# Editing an antibody Fv against a GreA/GreB domain protein

The target is the transcription elongation factor GreA/GreB N-terminal domain-containing protein from the Microgenomates group.

Target sequence: MTQSEKLEQLQAKLKVAEEKLAKAMKEQGEACGDACDWHDNNVYDLATSPTNTYQVFVDDLMREIRDLQKSK

Starting Fv, numbered sequentially along its heavy (H:) and light (L:) chains: VH: EVQLVESGGGVVQPGRSLRLSCAASGFTFSNFDMHWVRQAPGKGPEWVAVISKDGGEKHSADSVKGRFTISRDNSFNTLYLQMNSLGPEDTAVYYCARRKPTGFDILDNPILAFWGQGTLVTVSS VL: QSVLTQPPSVSGAPGQRVTISCTGSSSNIGGGESVHWYQQLPGRAPKLLIFDNVLQPSGVPDRFSGSKSGTSASLAITGLQTEDEAYYYCQSWDDSLNEVVFGGGTKVTVL

In silico complex, binder last:
């Protein structure tokens, strides 16, 4: 797999992860109402919320893309 | 380390009952919806049931509805499956599974990230 | 039988590419539901391999990739290795049944 093909694959994965993150953030806002933020959500700690699950994946993919681009 | 250990399987006669347990460790059990999935010999997996993190909501496959009951005890980090009126079609390895925390509703598409090693239930005369 | 349809077997020589199809319907994959893939080695529990059509958990080699189009999904294994010999299952959600649904499985044989 070429470096260019790997970059395209990672960018496609990032797009899916970002879409899932956006959906999770919208659903979290709807479930919590107008008073909710991540600091006040005792039911969901940061590590186990749907938003955090996809945020971690987005961050990891962004780091992978950056590292691939720096190797050239 | 996430660990799920099923127990309670065995050989039983048709029409009998059996209760399976799944001991959970390495994570905060009460934060996760939990599933039972079974796999008959030589076949693909078949989903059995789900229970919400607080135990307040449950849903099961039509093939087991009315016969099987999923439950949990969050104070003992244990998931249960009560199986009544067992028949030969219930012969399978039974797995407990934990989903990724990707949704707010048990009636959605789970990502089953962690599975136990399973317990074998054989229903035979 | 299985709500999702997979070929019973595929084979390839080491280093080759194999693909495994997973065909559903408008009540599951065709209705926009994601597809997840599991690898099952003999005598072991299934292990998550791909989720949300394309995403990989930590530790899964890059040679495993997924895609989805229409009512079908596909798992590709490139650079096939002897340890890839296993059963592979697709999984989704069916909106008509309100159930998690699996494929019947595909045995990958390395020649």
């Amino acid at each position: 797999m070429t470096q260019s093909e790997k970059l395209e694959q990672l960018q496609a994965k990032l797009k899916v992860a970002e879409e899932k993150l956006a959906k999770a953030m919208k659903e979290q806002g709807e479930a919590c109402g107008d008073a909710c933020d991540w600091h006040d959500n005792n039911v969901y700690d940061l590590a186990t919320s749907p938003t955090n699950t996809y945020q971690v994946f987005v961050d990891d993919l962004m780091r992978e893309i950056r590292d691939l681009q720096k190797s050239k | 380390e996430v660990q799920l250990v099923e127990s309670g399987g065995g050989v039983v006669q048709p029409g009998r009952s059996l209760r399976l347990s799944c001991a959970a460790s390495g994570f905060t059990f009460s934060n996760f919806d939990m599933h039972w999935v079974r796999q008959a010999p030589g076949k693909g997996p078949e989903w059995v049931a789900v229970i919400s993190k607080d135990g307040g909501e449950k849903h099961s496959a039509d093939s087991v509805k009315g016969r099987f009951t999923i439950s949990r005890d969050n104070s003992f980090n244990t998931l249960y499956l009560q199986m009544n009126s067992l028949g030969p079609e219930d012969t399978a390895v039974y797995y407990c599974a934990r989903r990724k925390p990707t949704g707010f509703d048990i009636l959605d598409n789970p990502i089953l990230a962690f599975w136990g090693q399973g317990t074998l239930v054989t229903v035979s005369s | 039988q299985s709500v999702l349809t997979q070929p019973p077997s595929v084979s390839g020589a080491p280093g080759q590419r194999v693909t495994i199809s997973c065909t559903g319907s408008s009540s599951n994959i065709g209705g926009g539901e994601s597809v997840h893939w599991y690898q099952q080695l003999p005598g072991r529990a299934p292990k998550l391999l791909i989720f949300d059509n394309v995403l990989q958990p930590s530790g899964v080699p890059d040679r495993f990739s997924g895609s989805k189009s229409g009512t079908s999904a596909s798992l590709a294994i490139t650079g096939l290795q002897t340890e890839d010999e296993a059963y592979y299952y697709c999984q989704s959600w069916d909106d008509s049944l309100n159930e998690v649904v699996f494929g019947g499985g595909t045995k990958v044989t390395v020649l």

All structures and binding changes here are computed predictions, not laboratory observations.

## H:phenylalanine 104 to arginine

Q: In CDR-H3, H:Phe104 rests against the target's Glu27, Gln28, Ala31 and Pro50 (target residues carry no prefix). Can arginine replace it?

A: Computed binding goes down relative to the parent, the best design so far. No reliable pose emerges. The ring's packing probably matters more than a possible charge pair with Glu27.

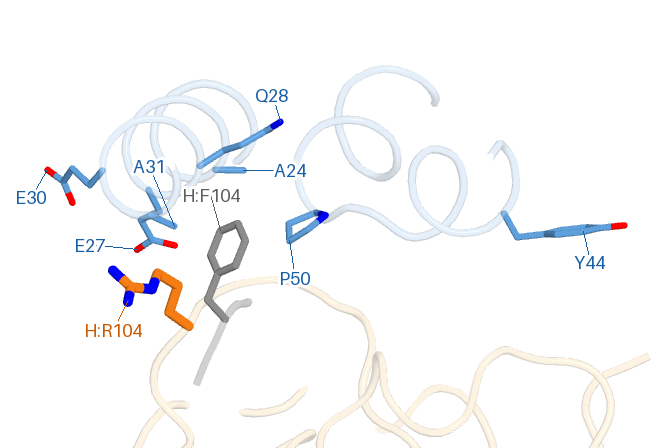
H:phenylalanine 104 to arginine near Glu27, Gln28, Ala31 and Pro50, with the old side chain gray, the new orange and target residues blue. The close-ups each come from a single predicted structure, whose polar contacts are dashed; a bond that most other predictions lack is treated as absent in the text.

## H:proline 101 to serine, L:phenylalanine 51 to tyrosine

Q: H:Pro101 in CDR-H3 touches Thr48, and its backbone hydrogen-bonds to Thr53. Framework residue L:Phe51 meets Phe57. What do two hydroxyl-bearing replacements do?

A: The candidate is much less likely to bind, by the model, and its placement is uncertain. A looser loop or a crowded hydroxyl could be responsible.

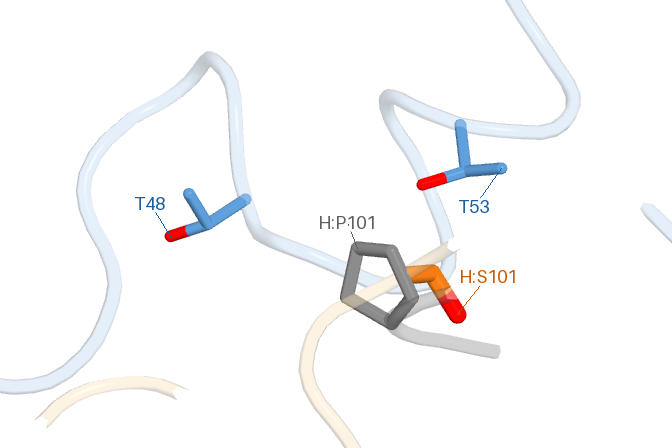
H:proline 101 to serine near Thr48 and Thr53, overlaid on the parent's pose.

## H:asparagine 31 to tyrosine, L:proline 57 to leucine

Q: H:Asn31 in CDR-H1 grazes Asp45 and Thr48, while L:Pro57 in CDR-L2 has no lasting contact. How do larger residues fare?

A: Computed binding drops sharply. Without a dependable pose, neither edit can be singled out.

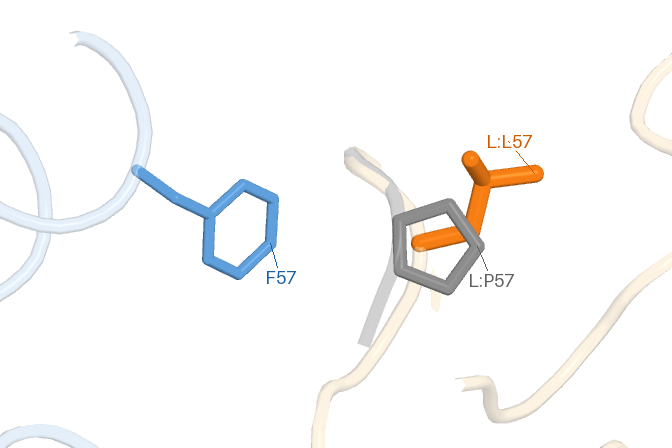
L:proline 57 to leucine near Phe57, overlaid on the parent's pose.

## H:phenylalanine 32 to tryptophan, H:glycine 103 to lysine

Q: H:Phe32 in CDR-H1 leans on Thr48, and H:Gly103 in CDR-H3 brushes Pro50. What follows from enlarging both?

A: The pair is predicted to impair binding. The pose is unresolved, so crowding is only a guess.

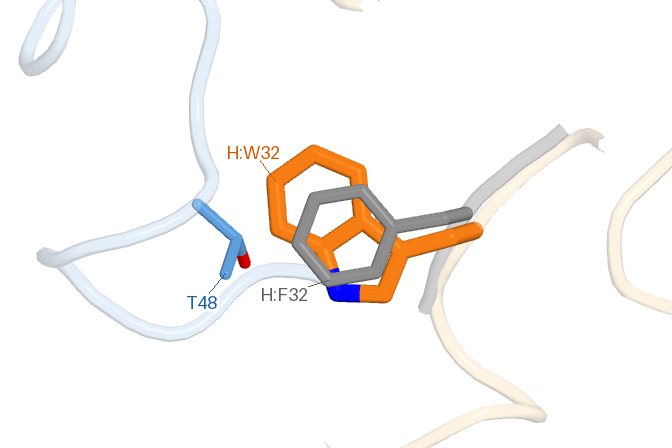
H:phenylalanine 32 to tryptophan near Thr48, overlaid on the parent's pose.

## L:aspartate 52 to asparagine

Q: L:Asp52 in CDR-L2 lies against Lys20 and Tyr54, forming a salt bridge with the first and a hydrogen bond with the second. Does a neutral side chain serve?

A: Computed binding falls, and no trustworthy pose remains. Asparagine keeps the size, which suggests the negative charge matters.

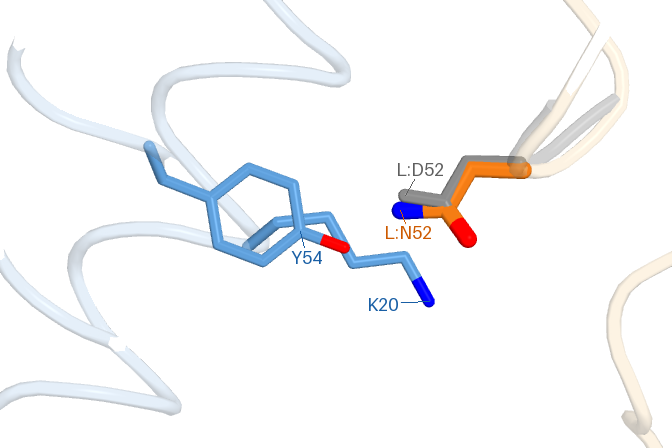
L:aspartate 52 to asparagine near Lys20 and Tyr54, overlaid on the parent's pose.

## H:threonine 102 to asparagine

Q: H:Thr102 in CDR-H3 sits against Tyr54. What does another small polar residue do?

A: The model finds binding more likely, and this candidate becomes the parent. H:Asn102 still meets Tyr54. H:Lys100 now reaches Thr53, while H:Phe32 leaves Thr48 and H:Phe104 leaves Ala31. The loop may settle better without threonine's branched side chain.

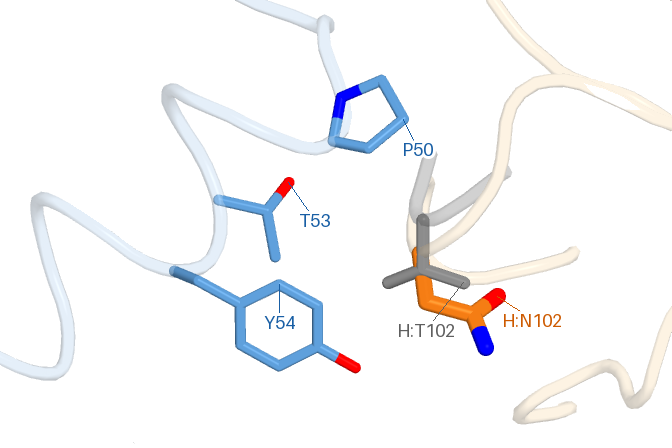
H:threonine 102 to asparagine near Pro50, Thr53 and Tyr54.

## H:lysine 100 to methionine

Q: H:Lys100 in CDR-H3 touches Thr53. What if it keeps a long side chain but loses its charge?

A: Computed binding goes up, and the edit is carried forward. Methionine makes the same contact, plausibly without the cost of partly burying an unpaired charge.

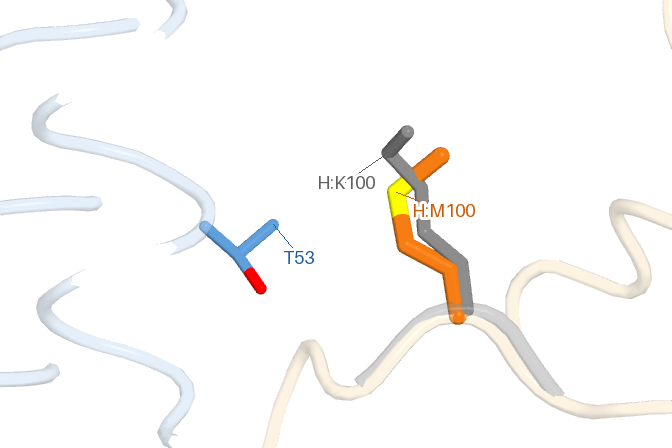
H:lysine 100 to methionine beside Thr53.

## H:proline 101 to alanine

Q: H:Pro101 still touches Thr48 and bonds through its backbone to Thr53. Can alanine stand in?

A: The edit is predicted to impair binding severely. Alanine trades both contacts for Pro50. H:Asn102 leaves Tyr54 and forms a backbone hydrogen bond with Thr48, H:Phe32 returns to Thr48, and H:Phe104 loses Pro50. Proline's ring apparently holds the loop in register.

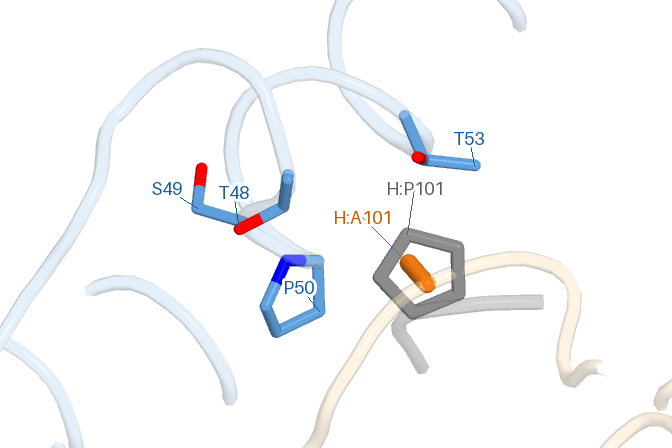
H:proline 101 to alanine near Thr48, Ser49, Pro50 and Thr53.

## L:serine 34 to aspartate, L:phenylalanine 51 to leucine

Q: L:Ser34 in CDR-L1 hydrogen-bonds to Lys20, and L:Phe51 lies on Phe57. How do an acid and a smaller hydrophobic residue compare?

A: Together they are predicted to improve binding, and both enter the parent. L:Asp34 joins L:Asp52 in salt-bridging Lys20, leucine keeps the Phe57 contact, and H:Pro101 adds Ser49. The new charge pair is an appealing explanation, but neither edit is tested alone.

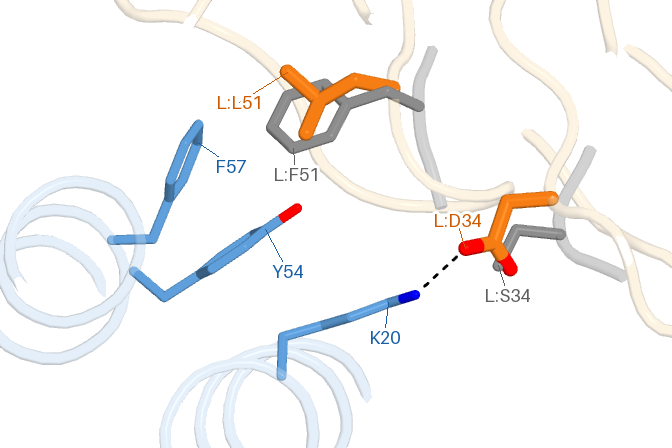
L:serine 34 to aspartate and L:phenylalanine 51 to leucine near Lys20, Tyr54 and Phe57.

## H:asparagine 102 to phenylalanine

Q: H:Asn102 adjoins Tyr54. Does an aromatic ring suit this spot?

A: Computed binding goes down steeply. The ring lands on Pro50 instead. H:Pro101 loses its Thr53 bond, H:Phe104 loses Pro50 and H:Asn31 loses Thr48. New contacts, including H:Phe32 with Thr48 and L:Leu55 with Tyr54, do not compensate. The bulk probably displaces the loop.

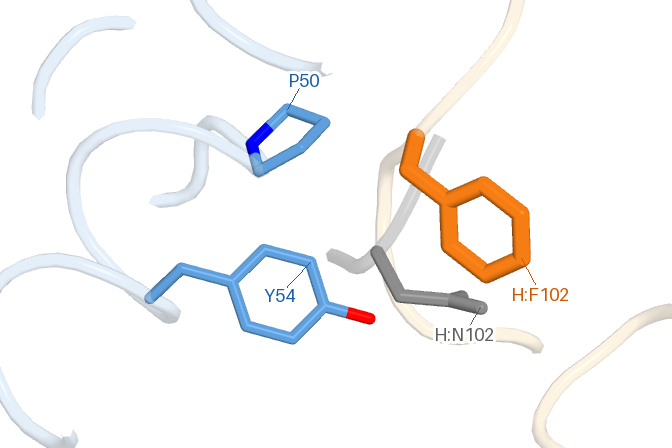
H:asparagine 102 to phenylalanine near Pro50 and Tyr54.

## L:aspartate 52 to glycine

Q: L:Asp52 bonds to Lys20 and Tyr54. With L:Asp34 also engaging Lys20, what does removing this side chain do?

A: By the model, binding becomes far less likely. Glycine only skims Val16 and Lys20, L:Leu55 loses Val16, and H:Pro101 loses Ser49. The second acid seemingly cannot replace one that links two target helices.

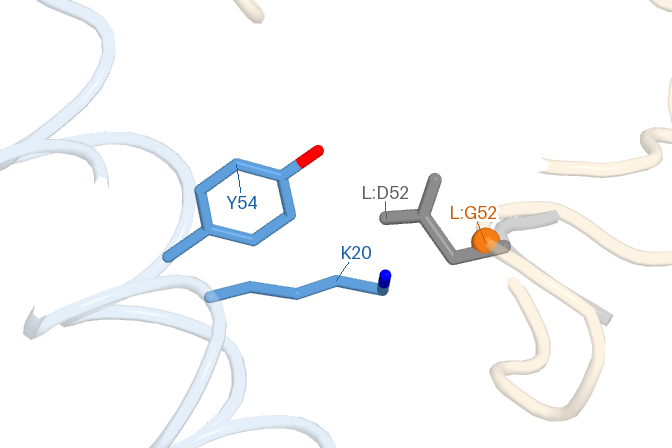
L:aspartate 52 to glycine near Lys20 and Tyr54.

## L:leucine 51 to arginine, L:aspartate 52 to serine

Q: L:Leu51 contacts Phe57, and L:Asp52 holds Lys20 and Tyr54. What happens when both change?

A: Computed binding falls a long way, with no credible pose. Losing the acid fits the earlier results at L:52, though arginine may also sit poorly against Phe57.

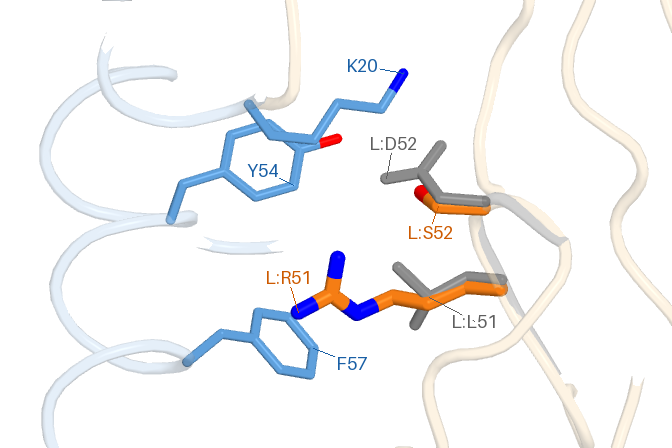
L:leucine 51 to arginine and L:aspartate 52 to serine near Lys20, Tyr54 and Phe57, overlaid on the parent's pose.

## H:proline 101 to aspartate, L:proline 57 to alanine

Q: H:Pro101 contacts Thr48, Ser49 and Thr53, whereas L:Pro57 just grazes Phe57. What comes of replacing both prolines?

A: This candidate is less likely to bind, by the model. Aspartate keeps those contacts, adds Pro50 and hydrogen-bonds to the Ser49 backbone, while alanine makes no stable contact. The contacts alone do not explain the decline.

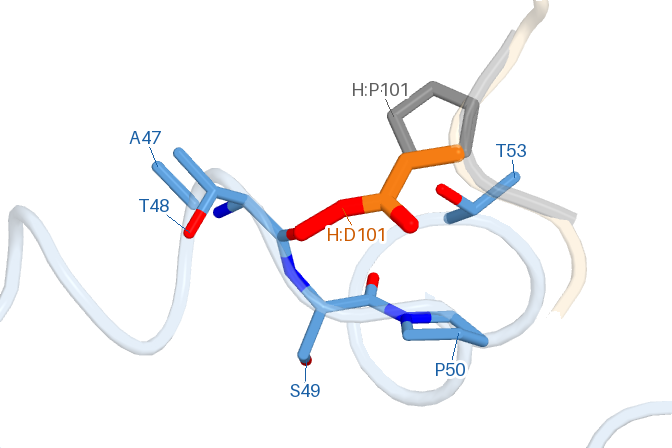
H:proline 101 to aspartate near Thr48, Ser49, Pro50 and Thr53.

## L:aspartate 34 to glutamate

Q: L:Asp34 forms a salt bridge with Lys20. Does the acid's length matter?

A: Computed binding is essentially unchanged, so the parent stays. Glutamate keeps the bridge and also lies along Lys20, while H:Pro101 loses Ser49. Charge seems to count more than reach.

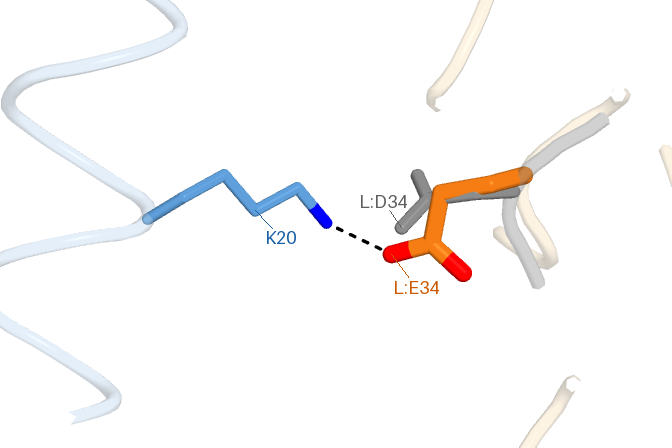
L:aspartate 34 to glutamate beside Lys20.

## H:proline 101 to aspartate

Q: H:Pro101 touches Thr48 and Ser49 and bonds to Thr53. How does aspartate fare with L:Pro57 left in place?

A: Alone, it is also predicted to impair binding. It keeps Ser49 and the Thr53 bond but swaps Thr48 for Pro50. As with alanine, lost rigidity is a likely cause.

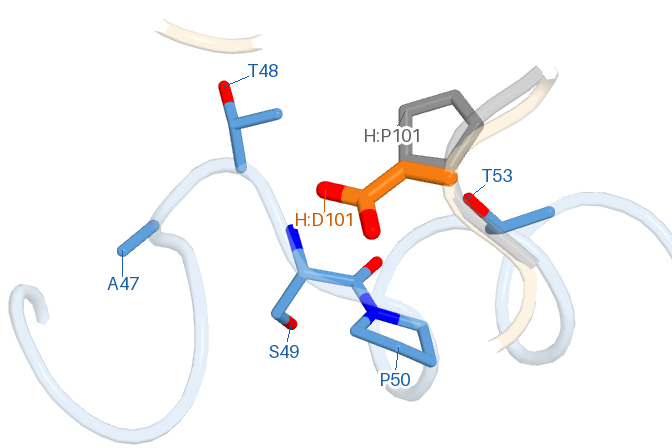
H:proline 101 to aspartate near Ala47, Thr48, Ser49, Pro50 and Thr53.

## H:serine 30 to valine

Q: H:Ser30 in CDR-H1 makes no consistent target contact. What does a hydrophobic residue do here?

A: Computed binding holds about level, and the edit is dropped. Valine finds no partner either, presumably lying outside the interface. H:Pro101 loses Ser49.

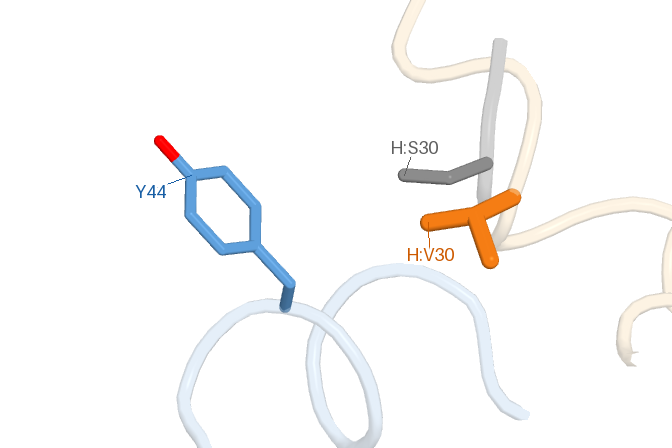
H:serine 30 to valine, shown with Tyr44.

## H:asparagine 31 to leucine

Q: In the current parent, H:Asn31 rests on Thr48. How does a nonpolar residue of similar size compare?

A: The model sees little difference, so asparagine remains. Leucine touches Thr48 too, suggesting that this contact needs no amide. H:Pro101 again loses Ser49.

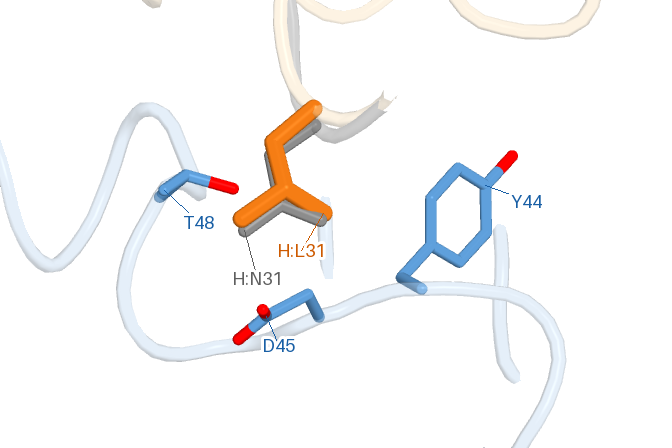
H:asparagine 31 to leucine near Tyr44, Asp45 and Thr48.

## H:lysine 53 to isoleucine

Q: H:Lys53 in CDR-H2 brushes Thr48. What does a branched, uncharged side chain do?

A: Computed binding barely moves, and the parent is retained. Isoleucine has no persistent contact. H:Pro101 once more leaves Ser49, a contact that appears dispensable.

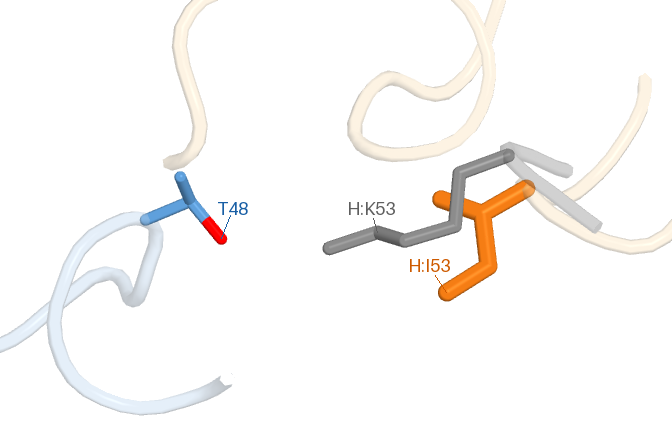
H:lysine 53 to isoleucine near Thr48.

## The final design

The best design carries H:threonine 102 to asparagine, H:lysine 100 to methionine, L:serine 34 to aspartate and L:phenylalanine 51 to leucine. By the model, it is far more likely to bind than the starting Fv, and its interface is confidently predicted.

Final sequence: VH: EVQLVESGGGVVQPGRSLRLSCAASGFTFSNFDMHWVRQAPGKGPEWVAVISKDGGEKHSADSVKGRFTISRDNSFNTLYLQMNSLGPEDTAVYYCARRMPNGFDILDNPILAFWGQGTLVTVSS VL: QSVLTQPPSVSGAPGQRVTISCTGSSSNIGGGEDVHWYQQLPGRAPKLLILDNVLQPSGVPDRFSGSKSGTSASLAITGLQTEDEAYYYCQSWDDSLNEVVFGGGTKVTVL

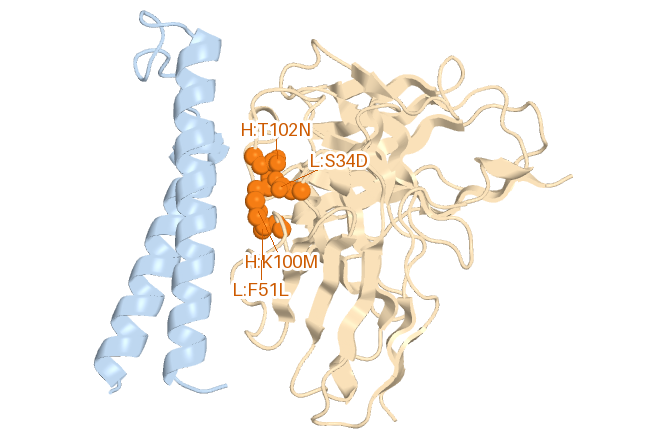
The final complex, with the target pale blue, the binder pale orange and side chains that differ from the start as orange spheres.

## What this target wants

On the light chain, the predictions favor acids around Lys20: aspartate at L:52, which also bonds to Tyr54, and aspartate or glutamate at L:34. Hydrophobic L:Leu51, L:Val54 and L:Leu55 cover the helical surface around Val16, Ala17 and Phe57. L:Gln56 hydrogen-bonds to Lys13 and L:Asp62 pairs with Lys6, though these two positions, like L:54 and L:55, are never edited.

In CDR-H3, they favor uncharged methionine at H:100 against Thr53, rigid proline at H:101 by Thr48, compact asparagine at H:102 against Tyr54, and phenylalanine at H:104 against Glu27, Gln28 and Pro50.

They disfavor removing the L:52 acid, replacing H:Pro101, and placing a bulky ring at H:102 or arginine at H:104. The single hydrophobic edits at peripheral H:30, H:31 and H:53 bring no predicted gain.